# Substitutions in a minibinder against a MarR-family regulator

The binder covers a largely helical surface of a MarR-family DNA-binding transcriptional regulator from Verrucomicrobiota. Helices from near both ends of the target chain form much of this site, where aromatic and aliphatic side chains lie among histidines and charged residues.

Target sequence: MRRTSLDNVNRKPLSEAEQVFESIHYLMHLFRSGMYRVLRDGPYKLTHLEGKLLGYFSRHPGSTLGDLAEETGKDKGQLARLIRSLKEQGLLASVEDDTDRRKVKLALTPQGEKIHQMLRKEVSRLSEIAIQGLDAGQRQYLLARLNRIQSNLEESFRGDS

Starting binder, 63 residues in two helices: RRRRRRSAFSSIFRQLMRIMKLLYKALKRRLERAPGGEMSEDERRYLESKLRDYKEYEEFFFF

Structure prediction before any mutation:
């Protein structure tokens, strides 16, 4: 098997660990491509960041720009523009009126929640397609192995504080 | 209240996304260790490409 993502003229085989992580990366590439198609071809013209913000406010209604900036580490100016765009599209609204924009609480409108649910349904659909052909035992085995990989990585960061 | 926490993504898909986030952090740390170790320009370019791809996934699904 050959890798061509860069100028890989060397034919040295990947280690099993490298093969596992390249497979996970390639699976995520396929999911991302499918998700981009859904977003681009759907009835709503949302960027991926706008879609993420809908998810955030669905889980944290009443959060502010400051809360979002702290959670994401992203530039407040960038987030403010995304929030304005969602408000202009009728997907996000202020819950309480406040003169300080940093204190304005934000929540999805009913239309914003509807769009978020549509995105969630498409993610679930793609996930079910991805595991077609795996029986219940195979699915549980896969989950257990992914849990182990996640735990190993998390423990490496705990020791590396 | 409890609505869409884990059901926003399937359990498998959510775990893949969390693993990608952790891999992103691991690769970022590897690149930051460059003063203590040597890395070919080809390897550095490859890892930087992977970092960009992994960051895109994180931003897409895990606010």
């Amino acid at each position: 098997m050959r890798r061509t993502s860069l100028d890989n003229v060397n034919r040295k085989p990947l280690s099993e660990a490298e093969q596992v992580f390249e497979s996970i990366h390639y699976l995520m590439h396929l999911f991302r491509s499918g998700m981009y198609r859904v977003l681009r071809d759907g009835p709503y013209k949302l960027t991926h960041l706008e879609g993420k913000l809908l998810g955030y406010f669905s889980r944290h209604p009443g959060s502010t720009l400051g809360d979002l900036a702290e959670e994401t580490g992203k530039d407040k100016g960038q987030l403010a523009r995304l929030i304005r765009s969602l408000k202009e599209q009728g997907l996000l609204a202020s819950v309480e009126d406040d003169t300080d924009r940093r204190k304005v609480k934000l929540a999805l409108t009913p239309q914003g929640e509807k769009i978020h649910q549509m995105l969630r349904k498409e993610v679930s659909r793609l996930s079910e397609i991805a595991i077609q052909g795996l029986d219940a035992g195979q699915r549980q085995y896969l989950l257990a192995r992914l849990n182990r990989i996640q735990s190993n990585l998390e423990e490496s960061f705990r020791g590396d504080s | 209240r409890r609505r869409r926490r884990r059901s926003a993504f399937s359990s498998i898909f959510r775990q893949l996304m969390r693993i990608m986030k952790l891999l992103y952090k691991a690769l970022k740390r590897r690149l930051e260790r460059a003063p203590g170790g040597e890395m070919s320009e080809d390897e550095r370019r490859y890892l930087e490409s992977k970092l960009r791809d992994y960051k895109e996934y994180e931003e897409f699904f895990f606010f």

The structures and binding effects described here come from prediction rather than measurement, so they are at best informed guesses. Each variant is built on, and compared with, the best design so far, called the incumbent. Substitutions always refer to the binder.

## 1. R6->F

R6, early in helix 1, has no lasting contact with the target. The substitution is predicted to be harmless, and the starting design remains the incumbent. Phenylalanine finds no partner either, which probably explains the indifference.

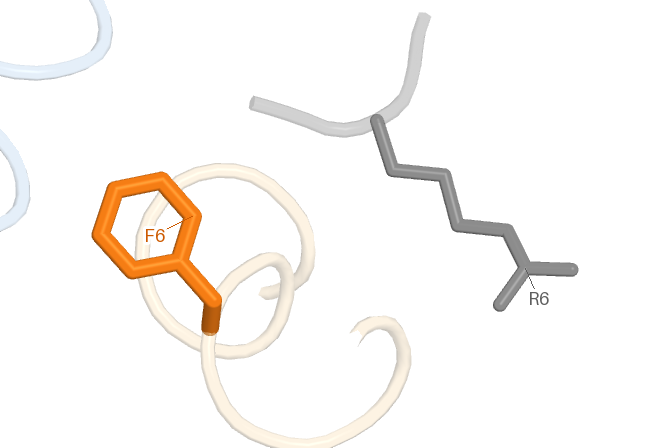
R6->F with the old binder overlaid on the new pose, the old side chain gray and the new one orange; target residues, blue in other close-ups, are too distant to draw. The close-ups each come from a single predicted structure, whose polar contacts are dashed; only those that persist from model to model count as bonds in the text.

## 2. I19->G and Y46->E

I19 in helix 1 rests against target L146, I149 and Q150, while Y46 in helix 2 hydrogen-bonds to target E22. Predicted affinity decreases sharply, and the pair is discarded. The model cannot place this binder reliably. Glycine removes a hydrophobic side chain and destabilizes helices, and glutamate may repel target E22, so either could be responsible.

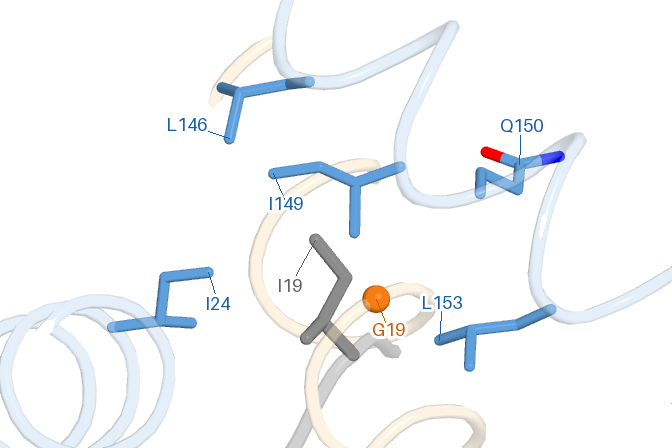
I19->G near target I24, L146, I149, Q150 and L153.

## 3. S10->Y, K25->W and D42->W

K25 in helix 1 lies against target F157; S10 and D42 make no consistent contact. The variant comes out behind in the prediction and is dropped. Its placement is uncertain, leaving open which of the bulky rings, if any, fails to fit.

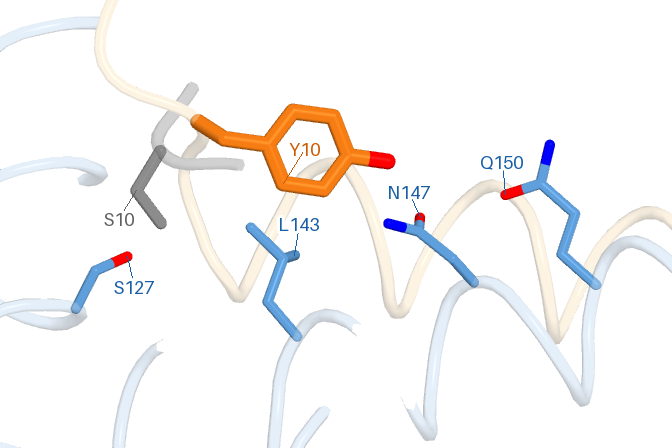
S10->Y with target S127, L143, N147 and Q150.

## 4. R29->V

R29 in helix 1 touches target F157 and forms a salt bridge with target D160. Valine is predicted to be tolerated, without displacing the incumbent. Both contacts disappear, suggesting that this bridge near the end of the target chain contributes little.

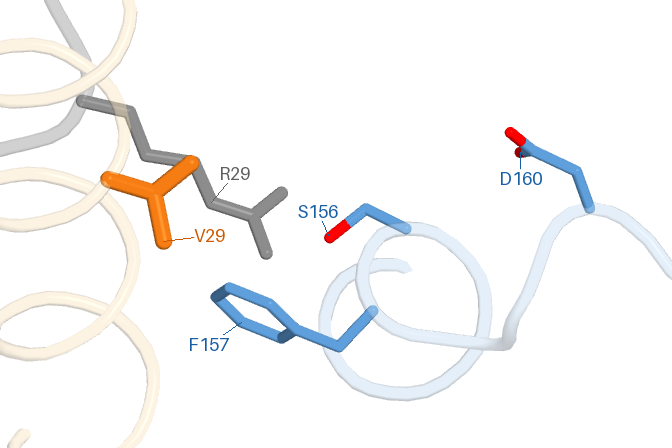
R29->V beside target S156, F157 and D160.

## 5. Q15->R, L22->S and E58->K

In helix 1, Q15 contacts target L146 and hydrogen-bonds to N147, and L22 nestles against target L153, E154 and F157. E58 has no regular partner. Together the substitutions are predicted to impair binding and are not kept. No dependable pose emerges, but putting a small, polar serine on a hydrophobic patch is a plausible cause.

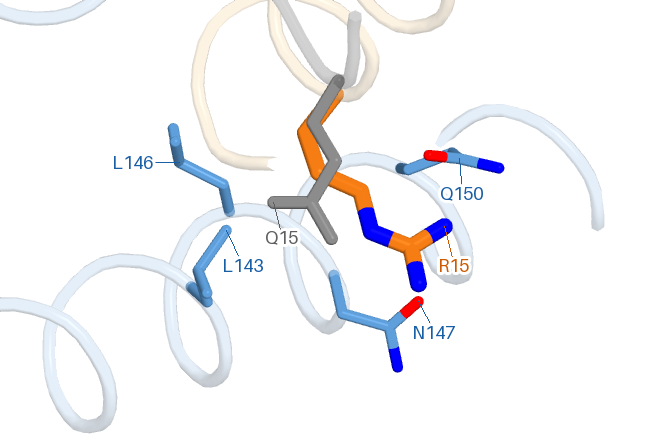
Q15->R with target L143, L146, N147 and Q150.

## 6. M20->A and Y57->L

M20 in helix 1 contacts target I24 and H25; Y57 in helix 2 lies across target H25, H29 and R32. Predicted affinity is essentially unchanged, so the incumbent stands. A20 only grazes target M28, whereas L57 sits against it as well as H29 and R32. A loss at one position may offset a gain at the other.

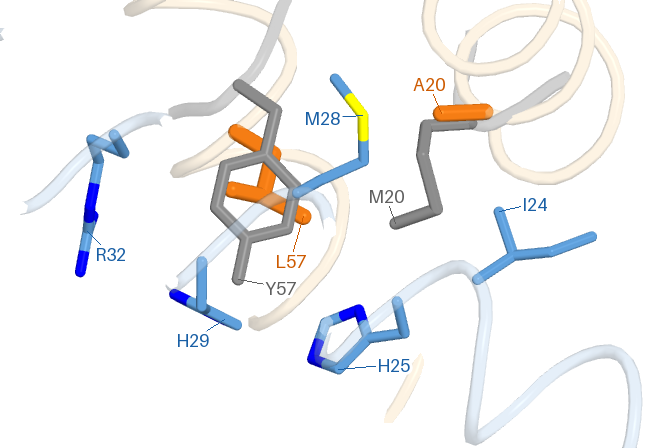
Y57->L and M20->A around target I24, H25, M28, H29 and R32.

## 7. L22->V and L23->I

L22 covers target L153, E154 and F157, and its neighbor L23 meets target F21. The pair is predicted to be harmful and is set aside. The binding mode is unresolved. Both replacements remain hydrophobic, but their β-branched shapes suit a helix less well and may fit this surface poorly.

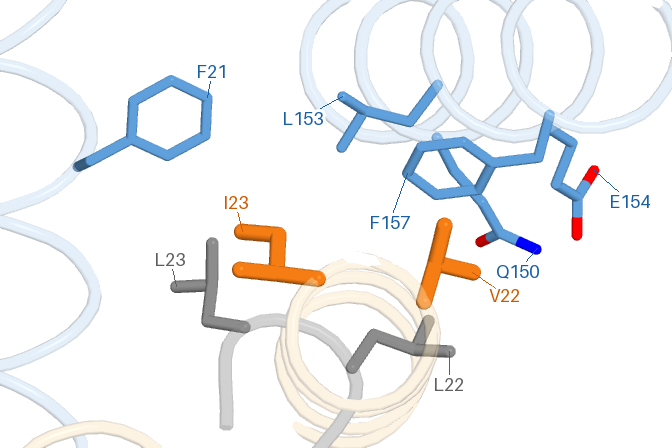
L22->V and L23->I near target F21, L153, E154 and F157.

## 8. S7->L and L23->Y

S7 in helix 1 has no stable target contact, while L23 leans on target F21. This variant comes out far ahead in the prediction and becomes the incumbent. The binder shifts, Y23 retains the contact with target F21, and binder Y46 gains one with target E18. L7 still lacks a partner, so aromatic packing by Y23 is the likelier explanation, although neither substitution is tested alone.

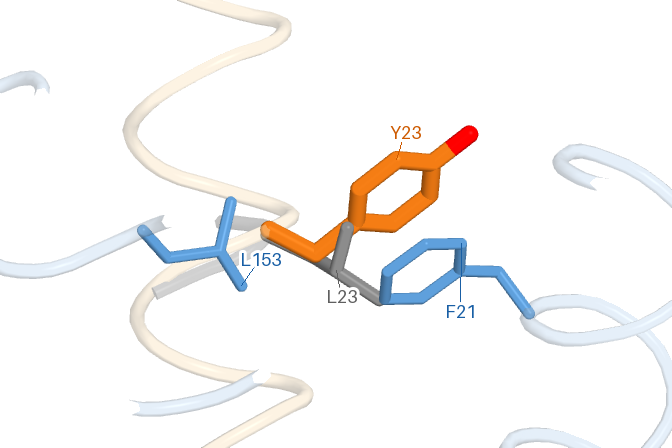
L23->Y beside target F21 and L153.

## 9. L22->R, Y23->R and Y54->F

L22 and Y23 cover the patch around target F21, L153 and F157, and Y54 in helix 2 touches target H25. The combination is predicted to be severely damaging and is abandoned. The model finds no convincing placement. Forcing adjacent charges onto a hydrophobic surface probably costs more than removing the hydroxyl of Y54.

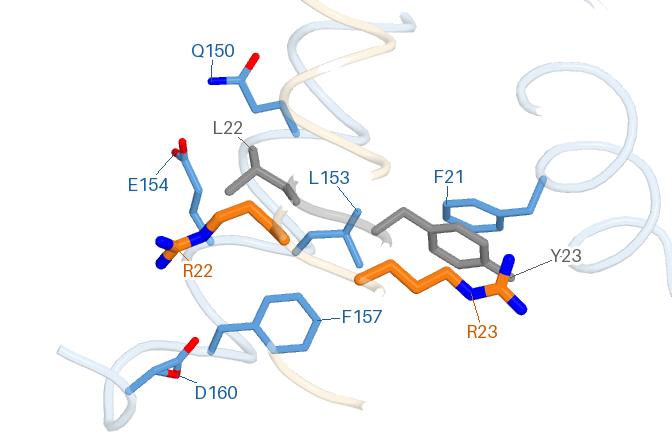
L22->R and Y23->R with target F21, L153, E154, F157 and D160.

## 10. Y57->L

Y57 lies over target H25, H29 and R32, hydrogen-bonding to H29. With leucine, predicted affinity increases, and this design takes over as incumbent. L57 gives up the hydrogen bond but reaches target M28. The pose adjusts, bringing binder F9 against target M35 and V123.

An aliphatic side chain apparently suits the neighborhood of target M28. The same substitution brings no net benefit in variant 6, perhaps because M20 is removed there, though that design also lacks L7 and Y23.

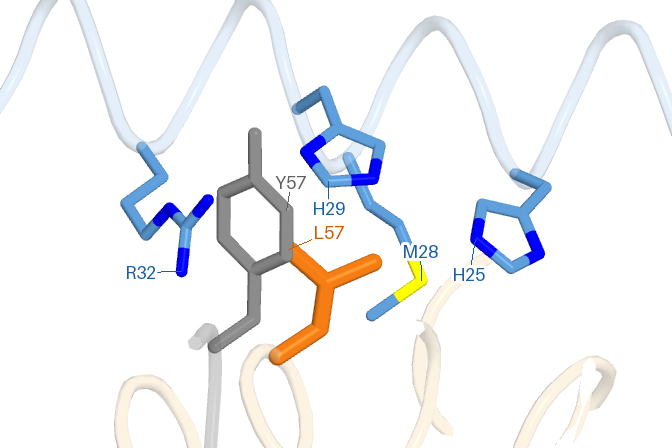
Y57->L among target H25, M28, H29 and R32.

## 11. R6->F, M17->A and K50->R

In helix 1, R6 and M17 merely brush target R120 and M28, respectively. K50 in helix 2 forms a salt bridge with target E22. The set is predicted to improve binding, and all three substitutions enter the incumbent.

R50 keeps the bridge and also lies against and hydrogen-bonds to target H25, while F6 and A17 contribute little or no contact. The binder shifts again, with F13 reaching target S127 and A130 as F9 loses its hold on target M35 and V123. Arginine's broad guanidinium group plausibly explains the gain, but its effect is not isolated.

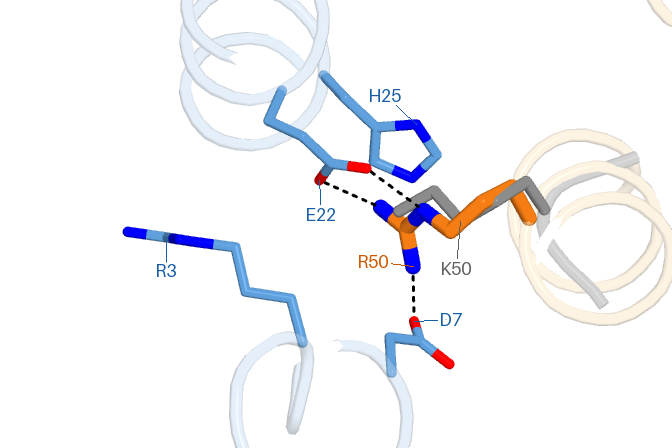
K50->R with target R3, D7, E22 and H25.

## 12. Y54->F and F62->S

Y54 lightly touches target H25 and M28. F62, in the binder's terminal loop, hydrogen-bonds through the backbone to target K52. The variant falls behind in the prediction and is not retained. F54 sits more closely on the same residues, and S62 preserves the backbone bond. However, binder F13 loses target S127 and A130, and binder F60 loses target F31, so the cost may arise away from the substituted sites.

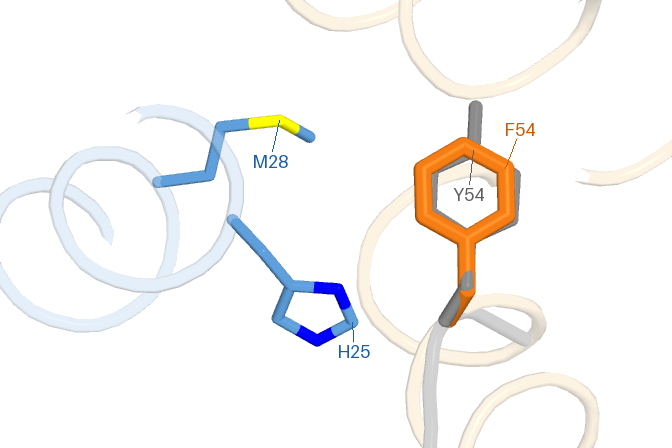
Y54->F next to target H25 and M28.

## 13. F9->Y, L16->V and D53->G

In helix 1, F9 skims target S127, E128, I131 and R139, and L16 rests on target I24 and L146. D53 in helix 2 contacts target H25 and hydrogen-bonds to H29. These substitutions are predicted to impair binding, leaving the incumbent in place. Y9 has no lasting partner, V16 moves to target M28, and G53 hardly reaches the histidines. Binder R50 also stops packing against target H25. Glycine may both weaken this polar network and loosen helix 2.

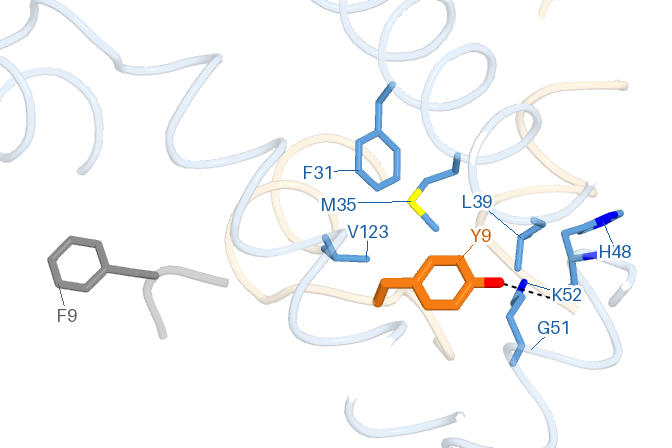
F9->Y, with the old binder overlaid on the new pose, near target F31, M35, H48, K52 and V123.

## 14. F9->Y, F13->M and A26->L

All three sites are in helix 1. F9 makes glancing contacts around target S127, F13 meets target F31, S127 and A130, and A26 just reaches target F157. The set is predicted to be tolerated but is not adopted. Y9 grazes target H48 and V123, M13 keeps only target F31, and L26 settles against target F157. Gains and losses may roughly cancel.

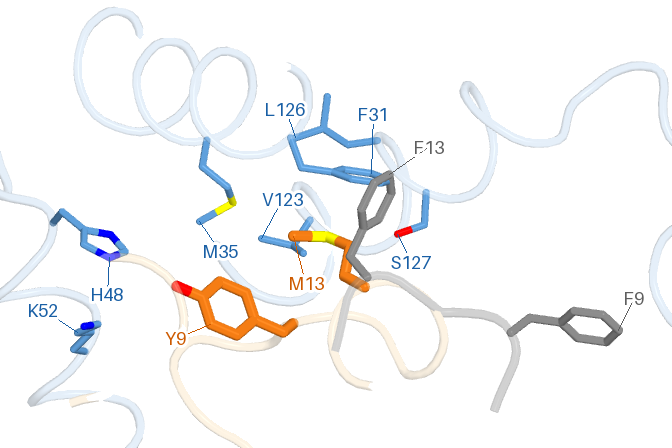
F13->M and F9->Y with target F31, M35, H48, V123 and S127.

## 15. F9->Y, F13->M and L16->V

F9 and F13 again start beside target S127, with F13 also on target F31, and L16 spans target I24 and L146. The variant comes out level in the prediction, and the incumbent is kept. Y9 now contacts target F31, M13 contacts target L27 and F31, and V16 contacts target M28. This hydrophobic region seems able to repack. The result makes D53->G the leading suspect in variant 13, unless M13 compensates for the other substitutions here.

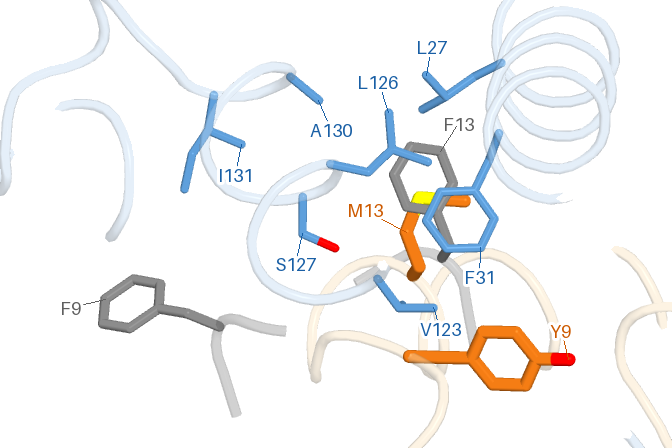
F13->M and F9->Y with target L27, F31, V123, S127 and A130.

## 16. L16->V and K25->Y

L16 contacts target I24 and L146, and K25 lies along target F157. Predicted affinity decreases, and the pair is rejected. V16 retains only target I24. Y25 still meets target F157, but binder R29 loses that contact, and the salt bridge from binder E56 to target R32 disappears. Because V16 is tolerated in variant 15, the ring at position 25 may be the problem, consistent with variant 3. Neither variant tests that position alone.

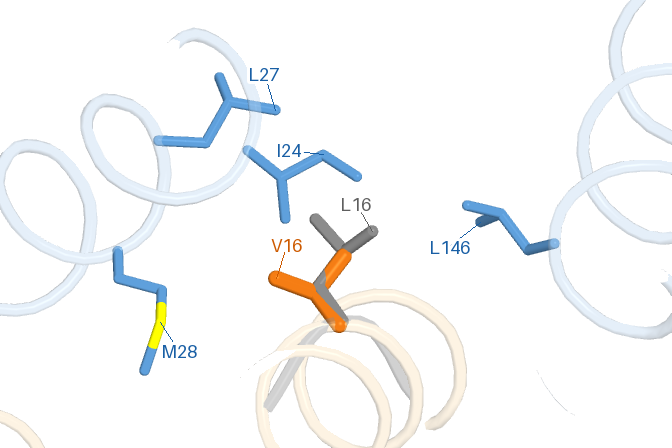
L16->V among target I24, L27, M28 and L146.

## The resulting design and what the target favors

The best design is variant 11, which carries R6->F, S7->L, M17->A, L23->Y, K50->R and Y57->L. It comes out far ahead of the start in the prediction, with a confidently modelled interface.

Final sequence: RRRRRFLAFSSIFRQLARIMKLYYKALKRRLERAPGGEMSEDERRYLESRLRDYKELEEFFFF

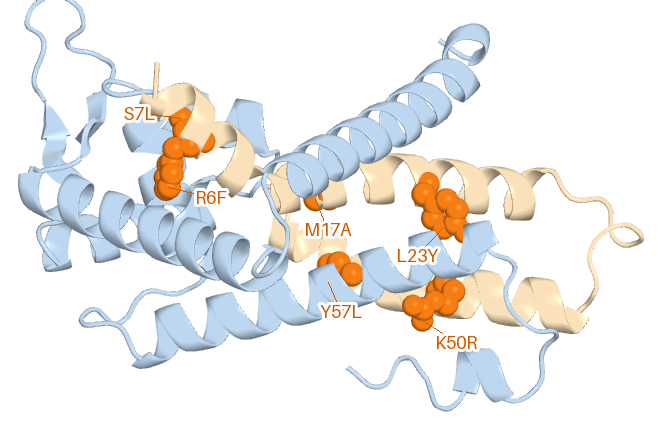
The final complex, with the target pale blue, the binder pale orange and the side chains that differ from the start as orange spheres.

On binder helix 1, the predictions favor a continuous hydrophobic face: I19 against target F21 and L146, M20 against target I24 and M28, L22 against target L153 and F157, and aromatic Y23 against target F21. Binder positions 9, 13 and 16 appear to accept other largely hydrophobic side chains in some combinations, while position 6 and the R29 salt bridge seem to matter little.

On helix 2, they favor leucine at position 57 beside target M28, the only gain traced to a single substitution. The preferred design also has polar partners nearby, with R50 engaging target E22 and H25, and D53 engaging target H29. Binder F60, F61 and F63 add extensive aromatic packing, although their importance is untested.

The predictions argue against glycine at binder positions 19 and 53, glutamate facing target E22, charged or β-branched residues at positions 22 and 23, serine at 22, and large rings at 25. Each of these cautions is inferred from variants carrying several substitutions.